# Antibody Fv designs against a DksA C4-type domain-containing protein

Target, a bacterial DksA C4-type domain-containing protein: MDPRASTDARRALLDAKLTELALFAKELCPAAAVEASAIQYEDEDGRVEMFPPQGVSDEEEDRIEMALAERAAQIFEKTGLYIVCAVLDPAAR

Starting Fv, numbered sequentially along each chain: VH: QVQLVQSGAEVKKPGASVKVSCKASGYKSPLYMIHWVRQAPGQGLEWMGRIYPEGRKMKYAPRLQDRVTMTRDTSTSTVYMELSSLRSEDTAVYYCASNFGALGYWGQGTTVTVSS VL: DVVMTQSPLSLPVTLGQPASISCKSSQSLKDSGGYSGFNWFQQRPGQSPRRLIYQVSYRSPGVPDRFSGSGSGTDFTLKISRVEAEDVGVYYCLQIGWKEDLFGQGTRLEIK

A model of the two together, with the target as the first chain:
Amino acid sequence: MDPRASTDARRALLDAKLTELALFAKELCPAAAVEASAIQYEDEDGRVEMFPPQGVSDEEEDRIEMALAERAAQIFEKTGLYIVCAVLDPAAR
Amino acid sequence: QVQLVQSGAEVKKPGASVKVSCKASGYKSPLYMIHWVRQAPGQGLEWMGRIYPEGRKMKYAPRLQDRVTMTRDTSTSTVYMELSSLRSEDTAVYYCASNFGALGYWGQGTTVTVSS
Amino acid sequence: DVVMTQSPLSLPVTLGQPASISCKSSQSLKDSGGYSGFNWFQQRPGQSPRRLIYQVSYRSPGVPDRFSGSGSGTDFTLKISRVEAEDVGVYYCLQIGWKEDLFGQGTRLEIK
């Protein structure tokens, strides 16, 4: 098998899963800005960052962050792709 | 095959502090939300708190918030829980657990014994 | 304050028979966005706890399909369709909350 073909397939899978998480983040908080990246800073394969709008309560942010973590863990179990999800202060953009 | 490995058992006197470590080991050093849970002998599970990814946000059980501190060392993929002003009632097995979804990883537990 | 009540606290069951464990929360969970912070754990004698069910009804990897979770609002149930010998242990529910997470008191399942 061509090693480049295997690498291309993994990148396509990563892109699909980043898109899945970003769409899920938008479902959880439609007014949030969401950014997905395959740029590695540590040992993760990718990141999804969500910036909730003004007025989202601490309770709702915690619930959203837990839901994102659960979906990312399902992806890791099925694919081995480690995607970090974080809910961040809009000012930190 | 992520595993959470905790530091060894501790024996402490009342009034002292204990610091328990929890390290992710295996293929990747993930940035997980880590919970700490303790279990006194013969008792149920008591949630102590959690430390969020990025290491800057923590949430502590109200009953313990004045005595517990959780920190993260991202360079070593290690989370720490420190409990101060120990009492005999703090004798328990202390667990770290990842809330990273369906994986549901728990550490092996760290026995802390507080005795006069 | 949120109170989590788990019942029964002791559950003797005949091998091969079903078992049911209930948890009731004094405060309703939100079901917005397809997530819920309600989980079930098993602790076998001498072992660390193991997550069985997350988000009310999803089984963790490696958990047999004889385990199922259900519920909404304030009432949640863990069911075991056919109890096996390795199911002996203590079962805990957990509600994830914004101020704190709360475990139920535990249900000791034993084979009678």

However plausible, the structures and binding effects described here were computed, not measured.

## Design 1

Heavy-chain Phe100Leu and Gly101Ser were evaluated with light-chain Tyr35Ser and Tyr54Gln, giving a looser predicted binder than the baseline, the starting Fv. In CDR-H3, Phe100 had rested against target Ala72, Ala73, Phe76 and Tyr82, while Gly101 grazed the same helix. Tyr35 had covered target Arg63 and Ala67, and Tyr54 target Glu70 and Gln74. No reliable bound structure emerged, perhaps because so much aromatic surface was removed.

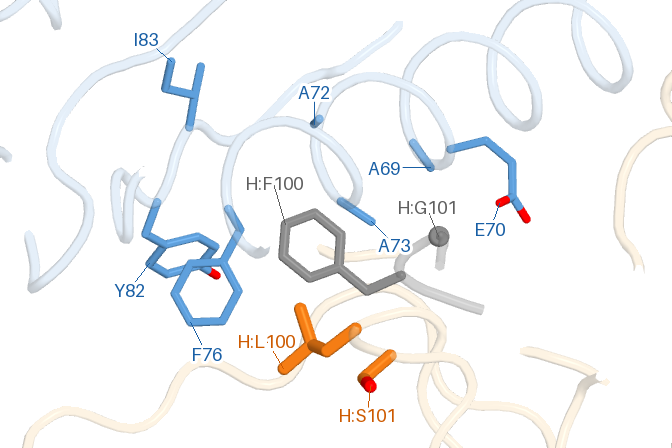
Heavy-chain Phe100Leu and Gly101Ser overlaid on the baseline pose near target Ala73, Phe76 and Tyr82, with old side chains gray, new ones orange and target residues blue. Throughout, dashed lines are the polar contacts of just the one model drawn; the text counts only contacts that most of the models share.

## Design 2

Heavy-chain Phe100Lys with light-chain Tyr54Ala appeared to impair predicted binding. The model could not place this variant with confidence. Lysine would bring a charge to the largely nonpolar patch around target Phe76, and alanine would leave little of the framework ring that had lain against target Glu70 and Gln74.

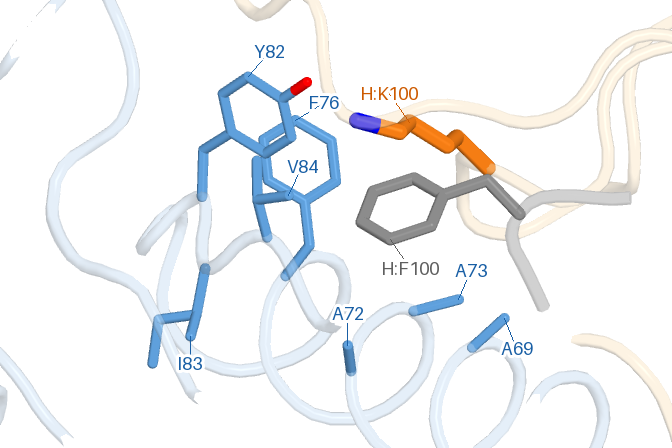
Heavy-chain Phe100Lys overlaid on the baseline pose near target Ala72, Ala73, Phe76 and Tyr82.

## Design 3

Next came heavy-chain Leu31Tyr and Phe100Val with light-chain Trp98Tyr, which together worsened predicted binding. Leu31 had only brushed target Tyr82, and Trp98, in CDR-L3, had leaned on target Glu59. The new pose was uncertain, though a short, branched valine seemed unlikely to span the patch that Phe100 had covered.

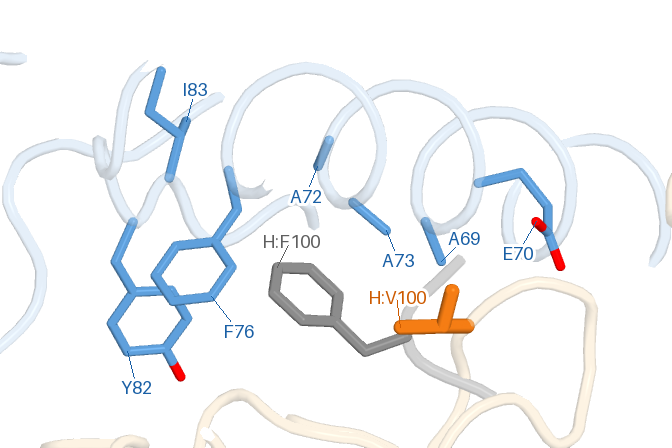
Heavy-chain Phe100Val overlaid on the baseline pose near target Ala73, Phe76 and Tyr82.

## Design 4

When heavy-chain Tyr52Leu and Gly101Lys were combined with light-chain Tyr35Gln, predicted binding went down. Tyr52, in CDR-H2, had hydrogen-bonded to target Asp62 and lain against target Glu65. No dependable pose was found. Losing the rings at 52 and 35 may have cost packing, and lysine may have crowded the helix beside Gly101.

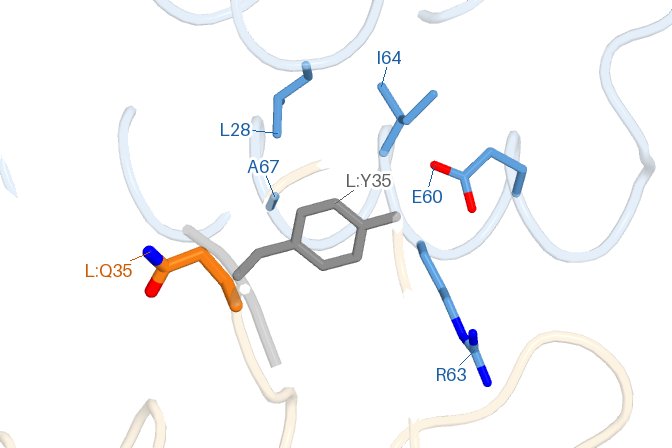
Light-chain Tyr35Gln overlaid on the baseline pose near target Arg63, Ile64 and Ala67.

## Design 5

Heavy-chain Tyr32Lys, Arg50Phe, Tyr52Arg and Leu103Trp were evaluated together, and the result was a looser predicted binder. Its placement was unresolved. The edits removed the Tyr32 ring from beside target Tyr82, along with the Arg50 and Tyr52 groups that had bonded to target Asp62; phenylalanine could not replace Arg50's salt bridge. Leu103 had made no lasting contact.

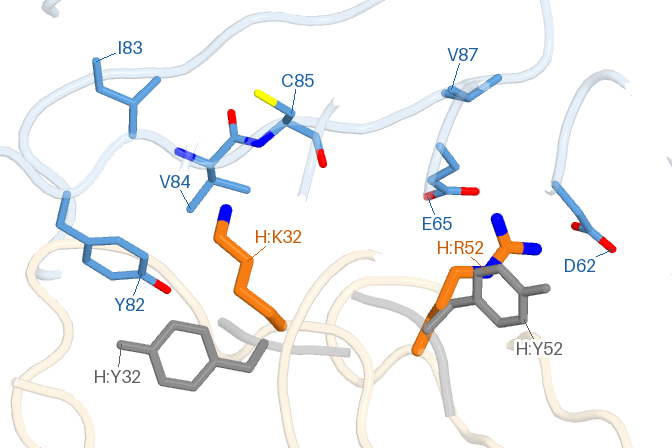
Heavy-chain Tyr52Arg and Tyr32Lys overlaid on the baseline pose near target Asp62, Glu65 and Tyr82.

## Design 6

Heavy-chain Tyr52Phe, Gly55Ser and Lys57Arg with light-chain Trp98Tyr appeared to improve predicted binding greatly, and all were carried into the new baseline. The pose shifted. Lys57 had paired with target Asp62; Arg57 lay along target Glu61 and Asp62, formed salt bridges with Glu61 and Glu65, and hydrogen-bonded to the Val87 backbone. Its broad guanidinium group plausibly suited this acidic cluster.

Phe52 gave up the bond to target Asp62 but lay against Glu65 and Met66. Ser55 added a hydrogen bond to target Glu65, and light-chain position 98 moved from target Glu59 to Arg63. Heavy-chain Ser29 gained hydrogen bonds to target Asp43 and Glu44, while heavy-chain Lys28 left both its partner, target Asp45, and the like-charged Arg10. No single edit could be credited.

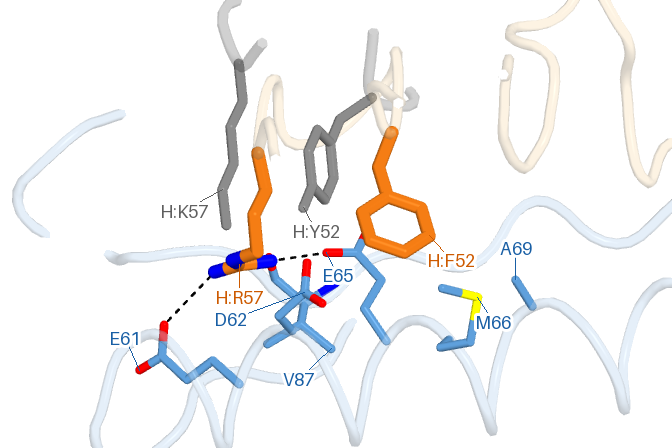
Heavy-chain Lys57Arg and Tyr52Phe near target Glu61, Asp62, Glu65, Met66 and Val87.

## Design 7

Heavy-chain Arg50Met, Phe52Tyr and Arg57Ala with light-chain Tyr98Glu sharply worsened predicted binding. No trustworthy complex was obtained. The arginines facing target Glu61, Asp62 and Glu65 were gone, and an acid replaced the ring against target Arg63. Lost charge complementarity was a likely cause, leaving the effect of the restored hydroxyl at 52 unclear.

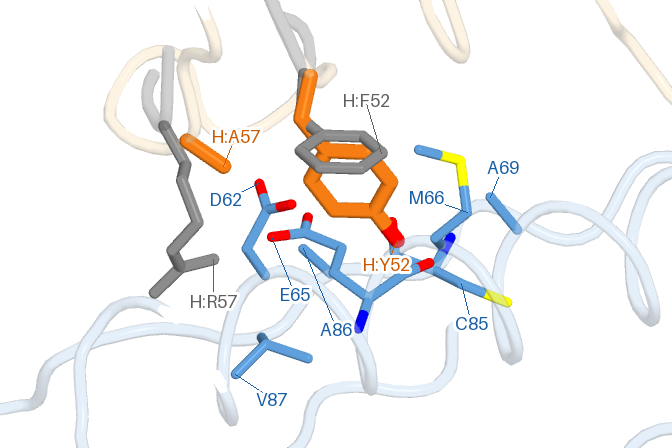
Heavy-chain Arg57Ala and Phe52Tyr overlaid on the baseline pose near target Asp62, Glu65, Met66 and Val87.

## Design 8

With heavy-chain Met33Leu and light-chain Ser36Lys, predicted binding went up, and both edits joined the baseline. Leu33, in CDR-H1, kept methionine's nonpolar contact with target Met66, while neither residue at 36 engaged the target. Heavy-chain Lys59 lost a salt bridge to target Asp62, and light-chain Gln55 a hydrogen bond to target Gln74. The contacts did not explain the gain.

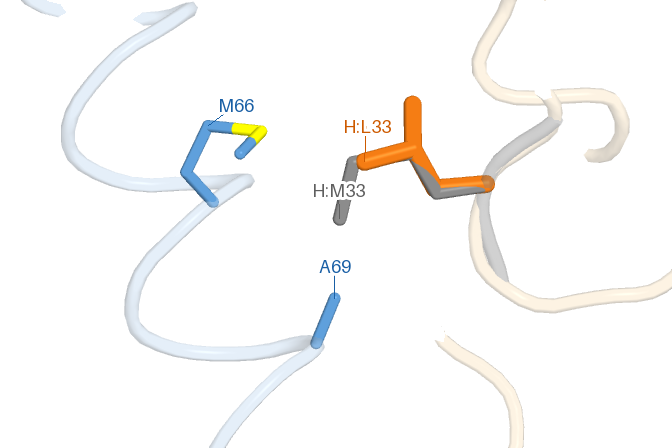
Heavy-chain Met33Leu near target Met66 and Ala69.

## Design 9

The edits evaluated were heavy-chain Lys28Glu, Arg57Ile, Asn99Tyr and Phe100Lys, which produced a far looser predicted binder. Its pose could not be established. In this baseline, Lys28 only skimmed target Asp43, Phe100 skimmed target Ala73, and Asn99 had no stable contact. Isoleucine's inability to reproduce Arg57's salt bridges and backbone bond was therefore the most evident suspect.

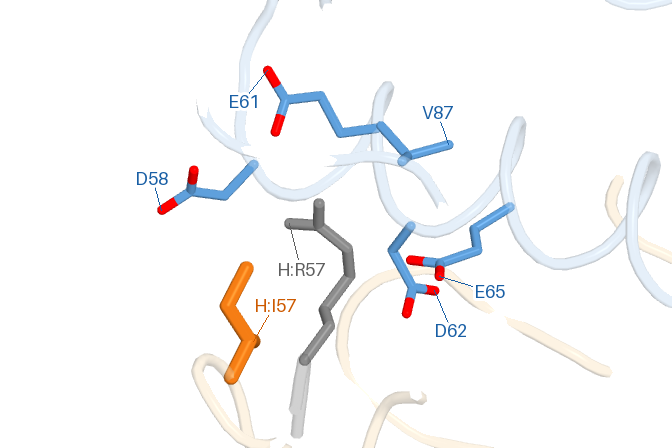
Heavy-chain Arg57Ile overlaid on the baseline pose near target Glu61, Asp62, Glu65 and Val87.

## Design 10

Light-chain Gly33Arg and Tyr35Phe, both in CDR-L1, appeared to impair predicted binding. Gly33 had grazed target Phe24, Leu28 and Arg63, whereas Arg33 formed a salt bridge with target Glu60. Phe35 kept target Met66 and Glu70 and added Ala67. Light-chain Tyr54 gained target Gln74, but heavy-chain Tyr32 lost target Ala73. These mostly added contacts gave no clear reason for the decline.

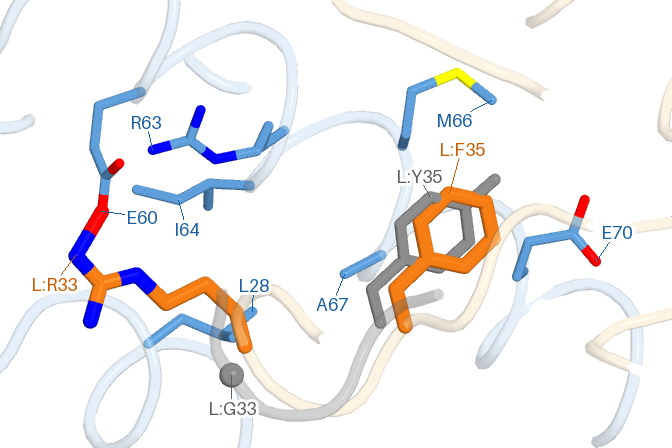
Light-chain Tyr35Phe and Gly33Arg near target Glu60, Arg63, Met66, Ala67 and Glu70.

## Design 11

Heavy-chain Met58Thr and Asn99Thr with light-chain Lys30Val improved predicted binding, and all were kept in the baseline. Lys30 had only brushed target Arg63, while Val30 settled against it. Replacing a positive side chain beside an arginine with a nonpolar one may have helped. Neither heavy-chain position held a persistent target contact before or after, although indirect effects remained possible.

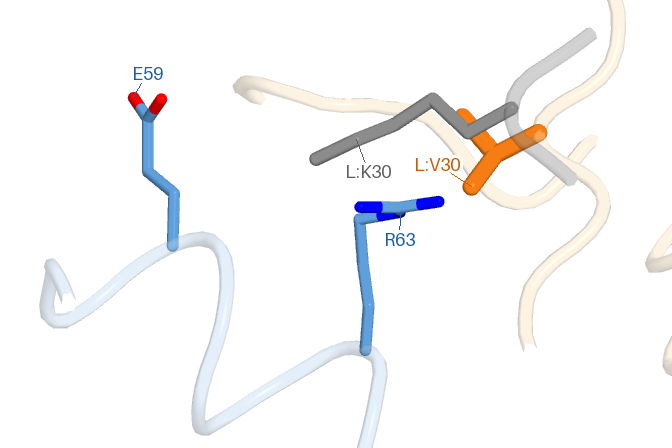
Light-chain Lys30Val near target Glu59 and Arg63.

## Design 12

When heavy-chain Ser29Gly, Phe52Leu and Glu54Lys were made with light-chain Asp31Ser, predicted binding fell steeply. Glu54 had paired with target Arg47 and rested on Val84 and Ala86. Lys54 instead reached target Glu42, Asp43 and Glu44, possibly drawing the binder out of position: heavy-chain Lys28, which in this baseline contacted target Asp45 and Phe76, lost both. Leu52 retained target Glu65 and Met66, position 29 stayed marginal, and position 31 stayed clear of the target.

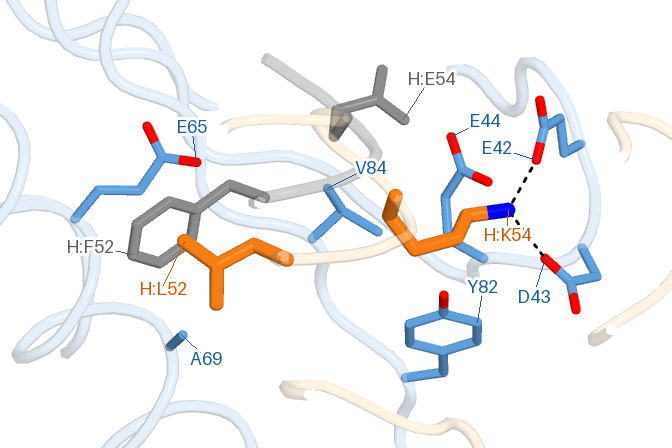
Heavy-chain Glu54Lys and Phe52Leu near target Glu42, Asp43, Glu44, Glu65 and Val84.

## Design 13

Heavy-chain Pro30Leu and Gly101Lys were evaluated, yielding a much looser predicted binder. Pro30 had nestled against target Phe76 and Tyr82; Leu30 made only a backbone hydrogen bond to Tyr82. Gly101's backbone bond to target Glu70 disappeared, and Lys101 merely grazed target Glu77. Heavy-chain Lys28 again left target Asp45 and Phe76, despite new CDR-H1 bonds to target Asp43. Proline's rigidity and glycine's small size may both have supported the baseline fit.

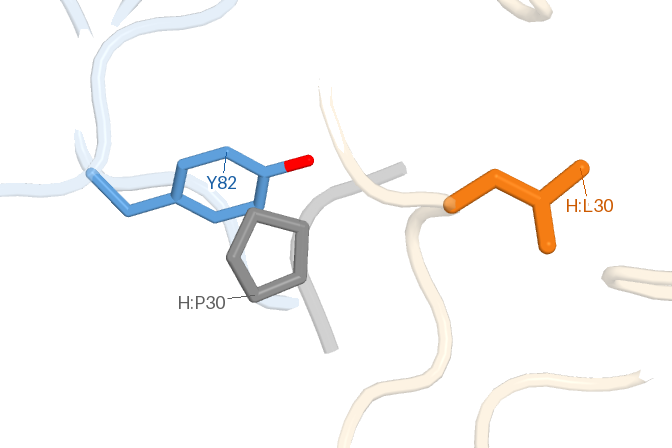
Heavy-chain Pro30Leu near target Tyr82, with the baseline binder overlaid on the new pose.

## Design 14

Heavy-chain Lys28Asn, Arg50Ile, Arg57His and Phe100Met appeared to impair predicted binding severely. Asn28 lost the salt bridge to target Asp45, Ile50 lost the one to Asp62, and His57 offered only a hydrogen bond to Asp62 in place of arginine's network. Light-chain Gln55 also let go of target Glu70. Met100 fitted against target Ala73, Phe76 and Tyr82, but apparently could not offset the lost charge pairs.

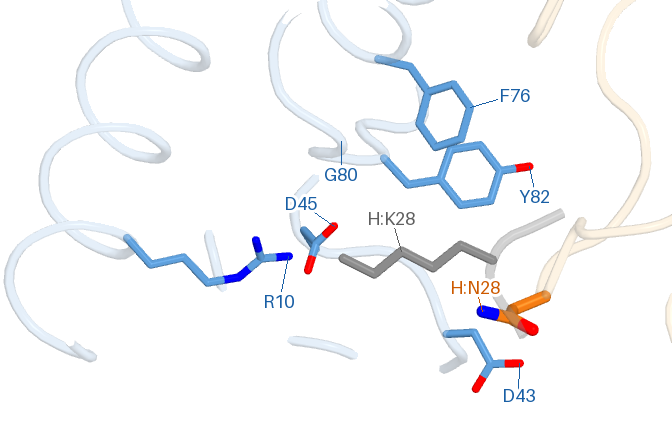
Heavy-chain Lys28Asn near target Arg10, Asp43, Asp45, Phe76 and Gly80.

## Design 15

Heavy-chain Arg50Lys, Ser55Ala and Ala102Tyr together worsened predicted binding greatly. The modelled placement was unreliable. Lysine kept the charge but perhaps not the geometry of Arg50 against target Asp62 and Met66. Alanine removed the hydroxyl that had bonded to target Glu65, and tyrosine added bulk at a CDR-H3 position with no regular target contact.

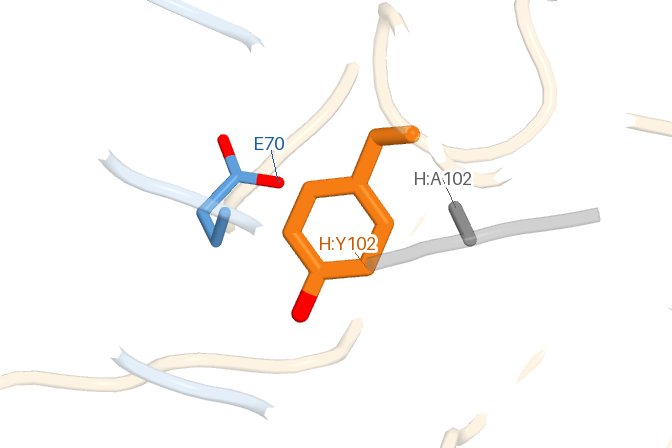
Heavy-chain Ala102Tyr near target Glu70.

## Design 16

With heavy-chain Arg57Lys and Gly101Tyr, predicted binding went down. Lys57 still bonded to target Glu61 and the Val87 backbone but lost the Glu65 salt bridge, suggesting that charge alone did not replace arginine. Tyr101 traded the backbone bond to target Glu70 for contact with Gln74 and Glu77. Heavy-chain Lys59 regained target Asp62, evidently without compensating.

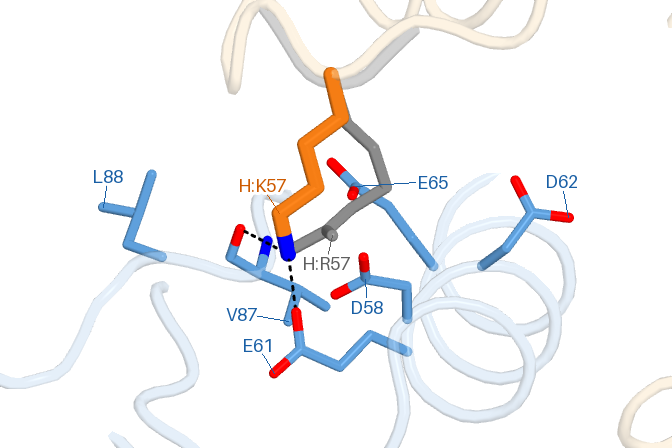
Heavy-chain Arg57Lys near target Glu61, Asp62, Glu65 and Val87.

## Design 17

Heavy-chain Phe100Tyr was evaluated with light-chain Tyr35Asp, and the outcome was a looser predicted binder. Tyr100 engaged more than Phe100 had, lying against target Ala72, Ala73 and Tyr82 and bonding to the Ile83 backbone. Heavy-chain Tyr32 gained target Val84 and a bond to the Cys85 backbone, while heavy-chain Lys28 and Pro30 left target Phe76. Asp35 lost the ring's contact with target Met66 and put an acid near Glu70, a plausible penalty.

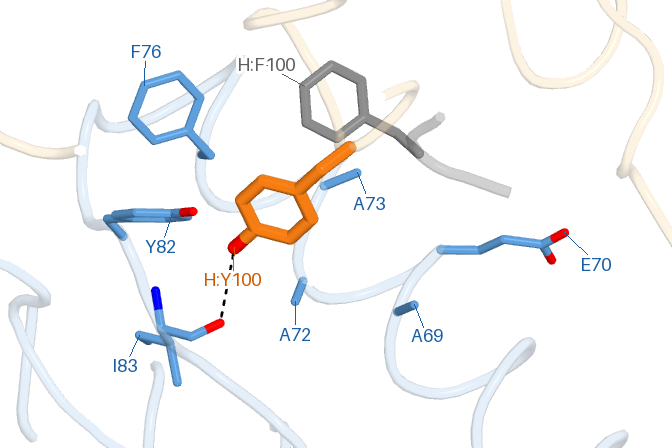
Heavy-chain Phe100Tyr near target Ala72, Ala73, Phe76, Tyr82 and Ile83.

## Design 18

Heavy-chain Lys28Arg and Arg56Gly with light-chain Val30Pro appeared to leave predicted binding about unchanged, so the baseline stood. Arg28 preserved the salt bridge to target Asp45 and the bond to the Gly80 backbone, remained near the like-charged Arg10, and lost Phe76. Position 56 stayed off the interface, and Pro30 touched target Arg63 more lightly than valine had.

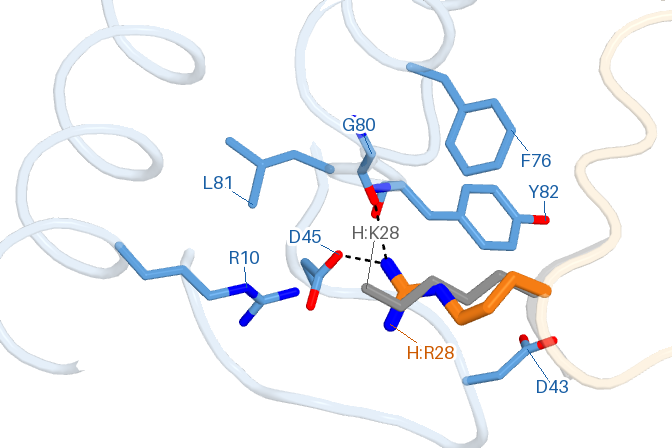
Heavy-chain Lys28Arg near target Arg10, Asp45, Phe76 and Gly80.

## What the predictions favored

Design 11 was the best overall, with a confidently modelled interface and far better predicted binding than the start. It carried heavy-chain Met33Leu, Tyr52Phe, Gly55Ser, Lys57Arg, Met58Thr and Asn99Thr, and light-chain Lys30Val, Ser36Lys and Trp98Tyr.

Final sequence: VH: QVQLVQSGAEVKKPGASVKVSCKASGYKSPLYLIHWVRQAPGQGLEWMGRIFPESRRTKYAPRLQDRVTMTRDTSTSTVYMELSSLRSEDTAVYYCASTFGALGYWGQGTTVTVSS VL: DVVMTQSPLSLPVTLGQPASISCKSSQSLVDSGGYKGFNWFQQRPGQSPRRLIYQVSYRSPGVPDRFSGSGSGTDFTLKISRVEAEDVGVYYCLQIGYKEDLFGQGTRLEIK

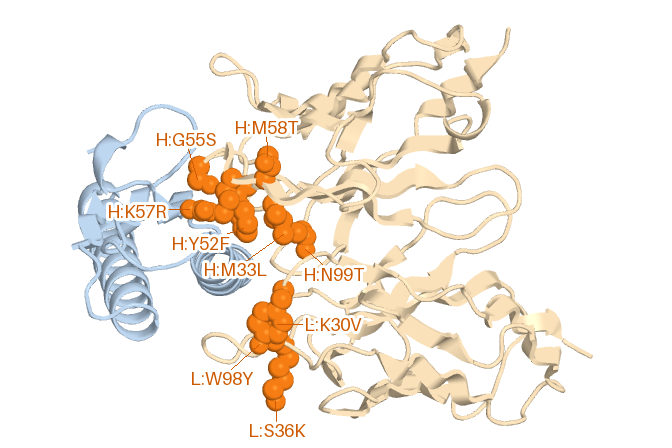
The whole final complex, with the target pale blue, the binder pale orange and side chains that differ from the start as orange spheres.

Because edits always came in groups, preferences at single positions remained inferences. The predictions favored heavy-chain arginines at 50 and 57 and a serine hydroxyl at 55 facing the target's acidic Glu61, Asp62 and Glu65. They also favored heavy-chain Glu54 opposite target Arg47, and lysine or arginine at 28 opposite target Asp45.

For packing, they favored heavy-chain Leu33 and Phe52 and light-chain Tyr35 around target Met66, and heavy-chain Pro30 and Tyr32 around target Tyr82. Light-chain Val30 and Tyr98 supplied uncharged surfaces for target Arg63, while light-chain Gln55 and the backbone of heavy-chain Gly101 bonded to target Glu70.

The predictions argued against replacing either heavy-chain arginine, even with lysine, reversing the charge at 54, or adding a side chain at 101. Every design that replaced light-chain Tyr35 or heavy-chain Phe100 also fared worse, although Phe100 touched the target only lightly in the final model. New salt bridges or extra contacts were not enough by themselves to improve predicted binding.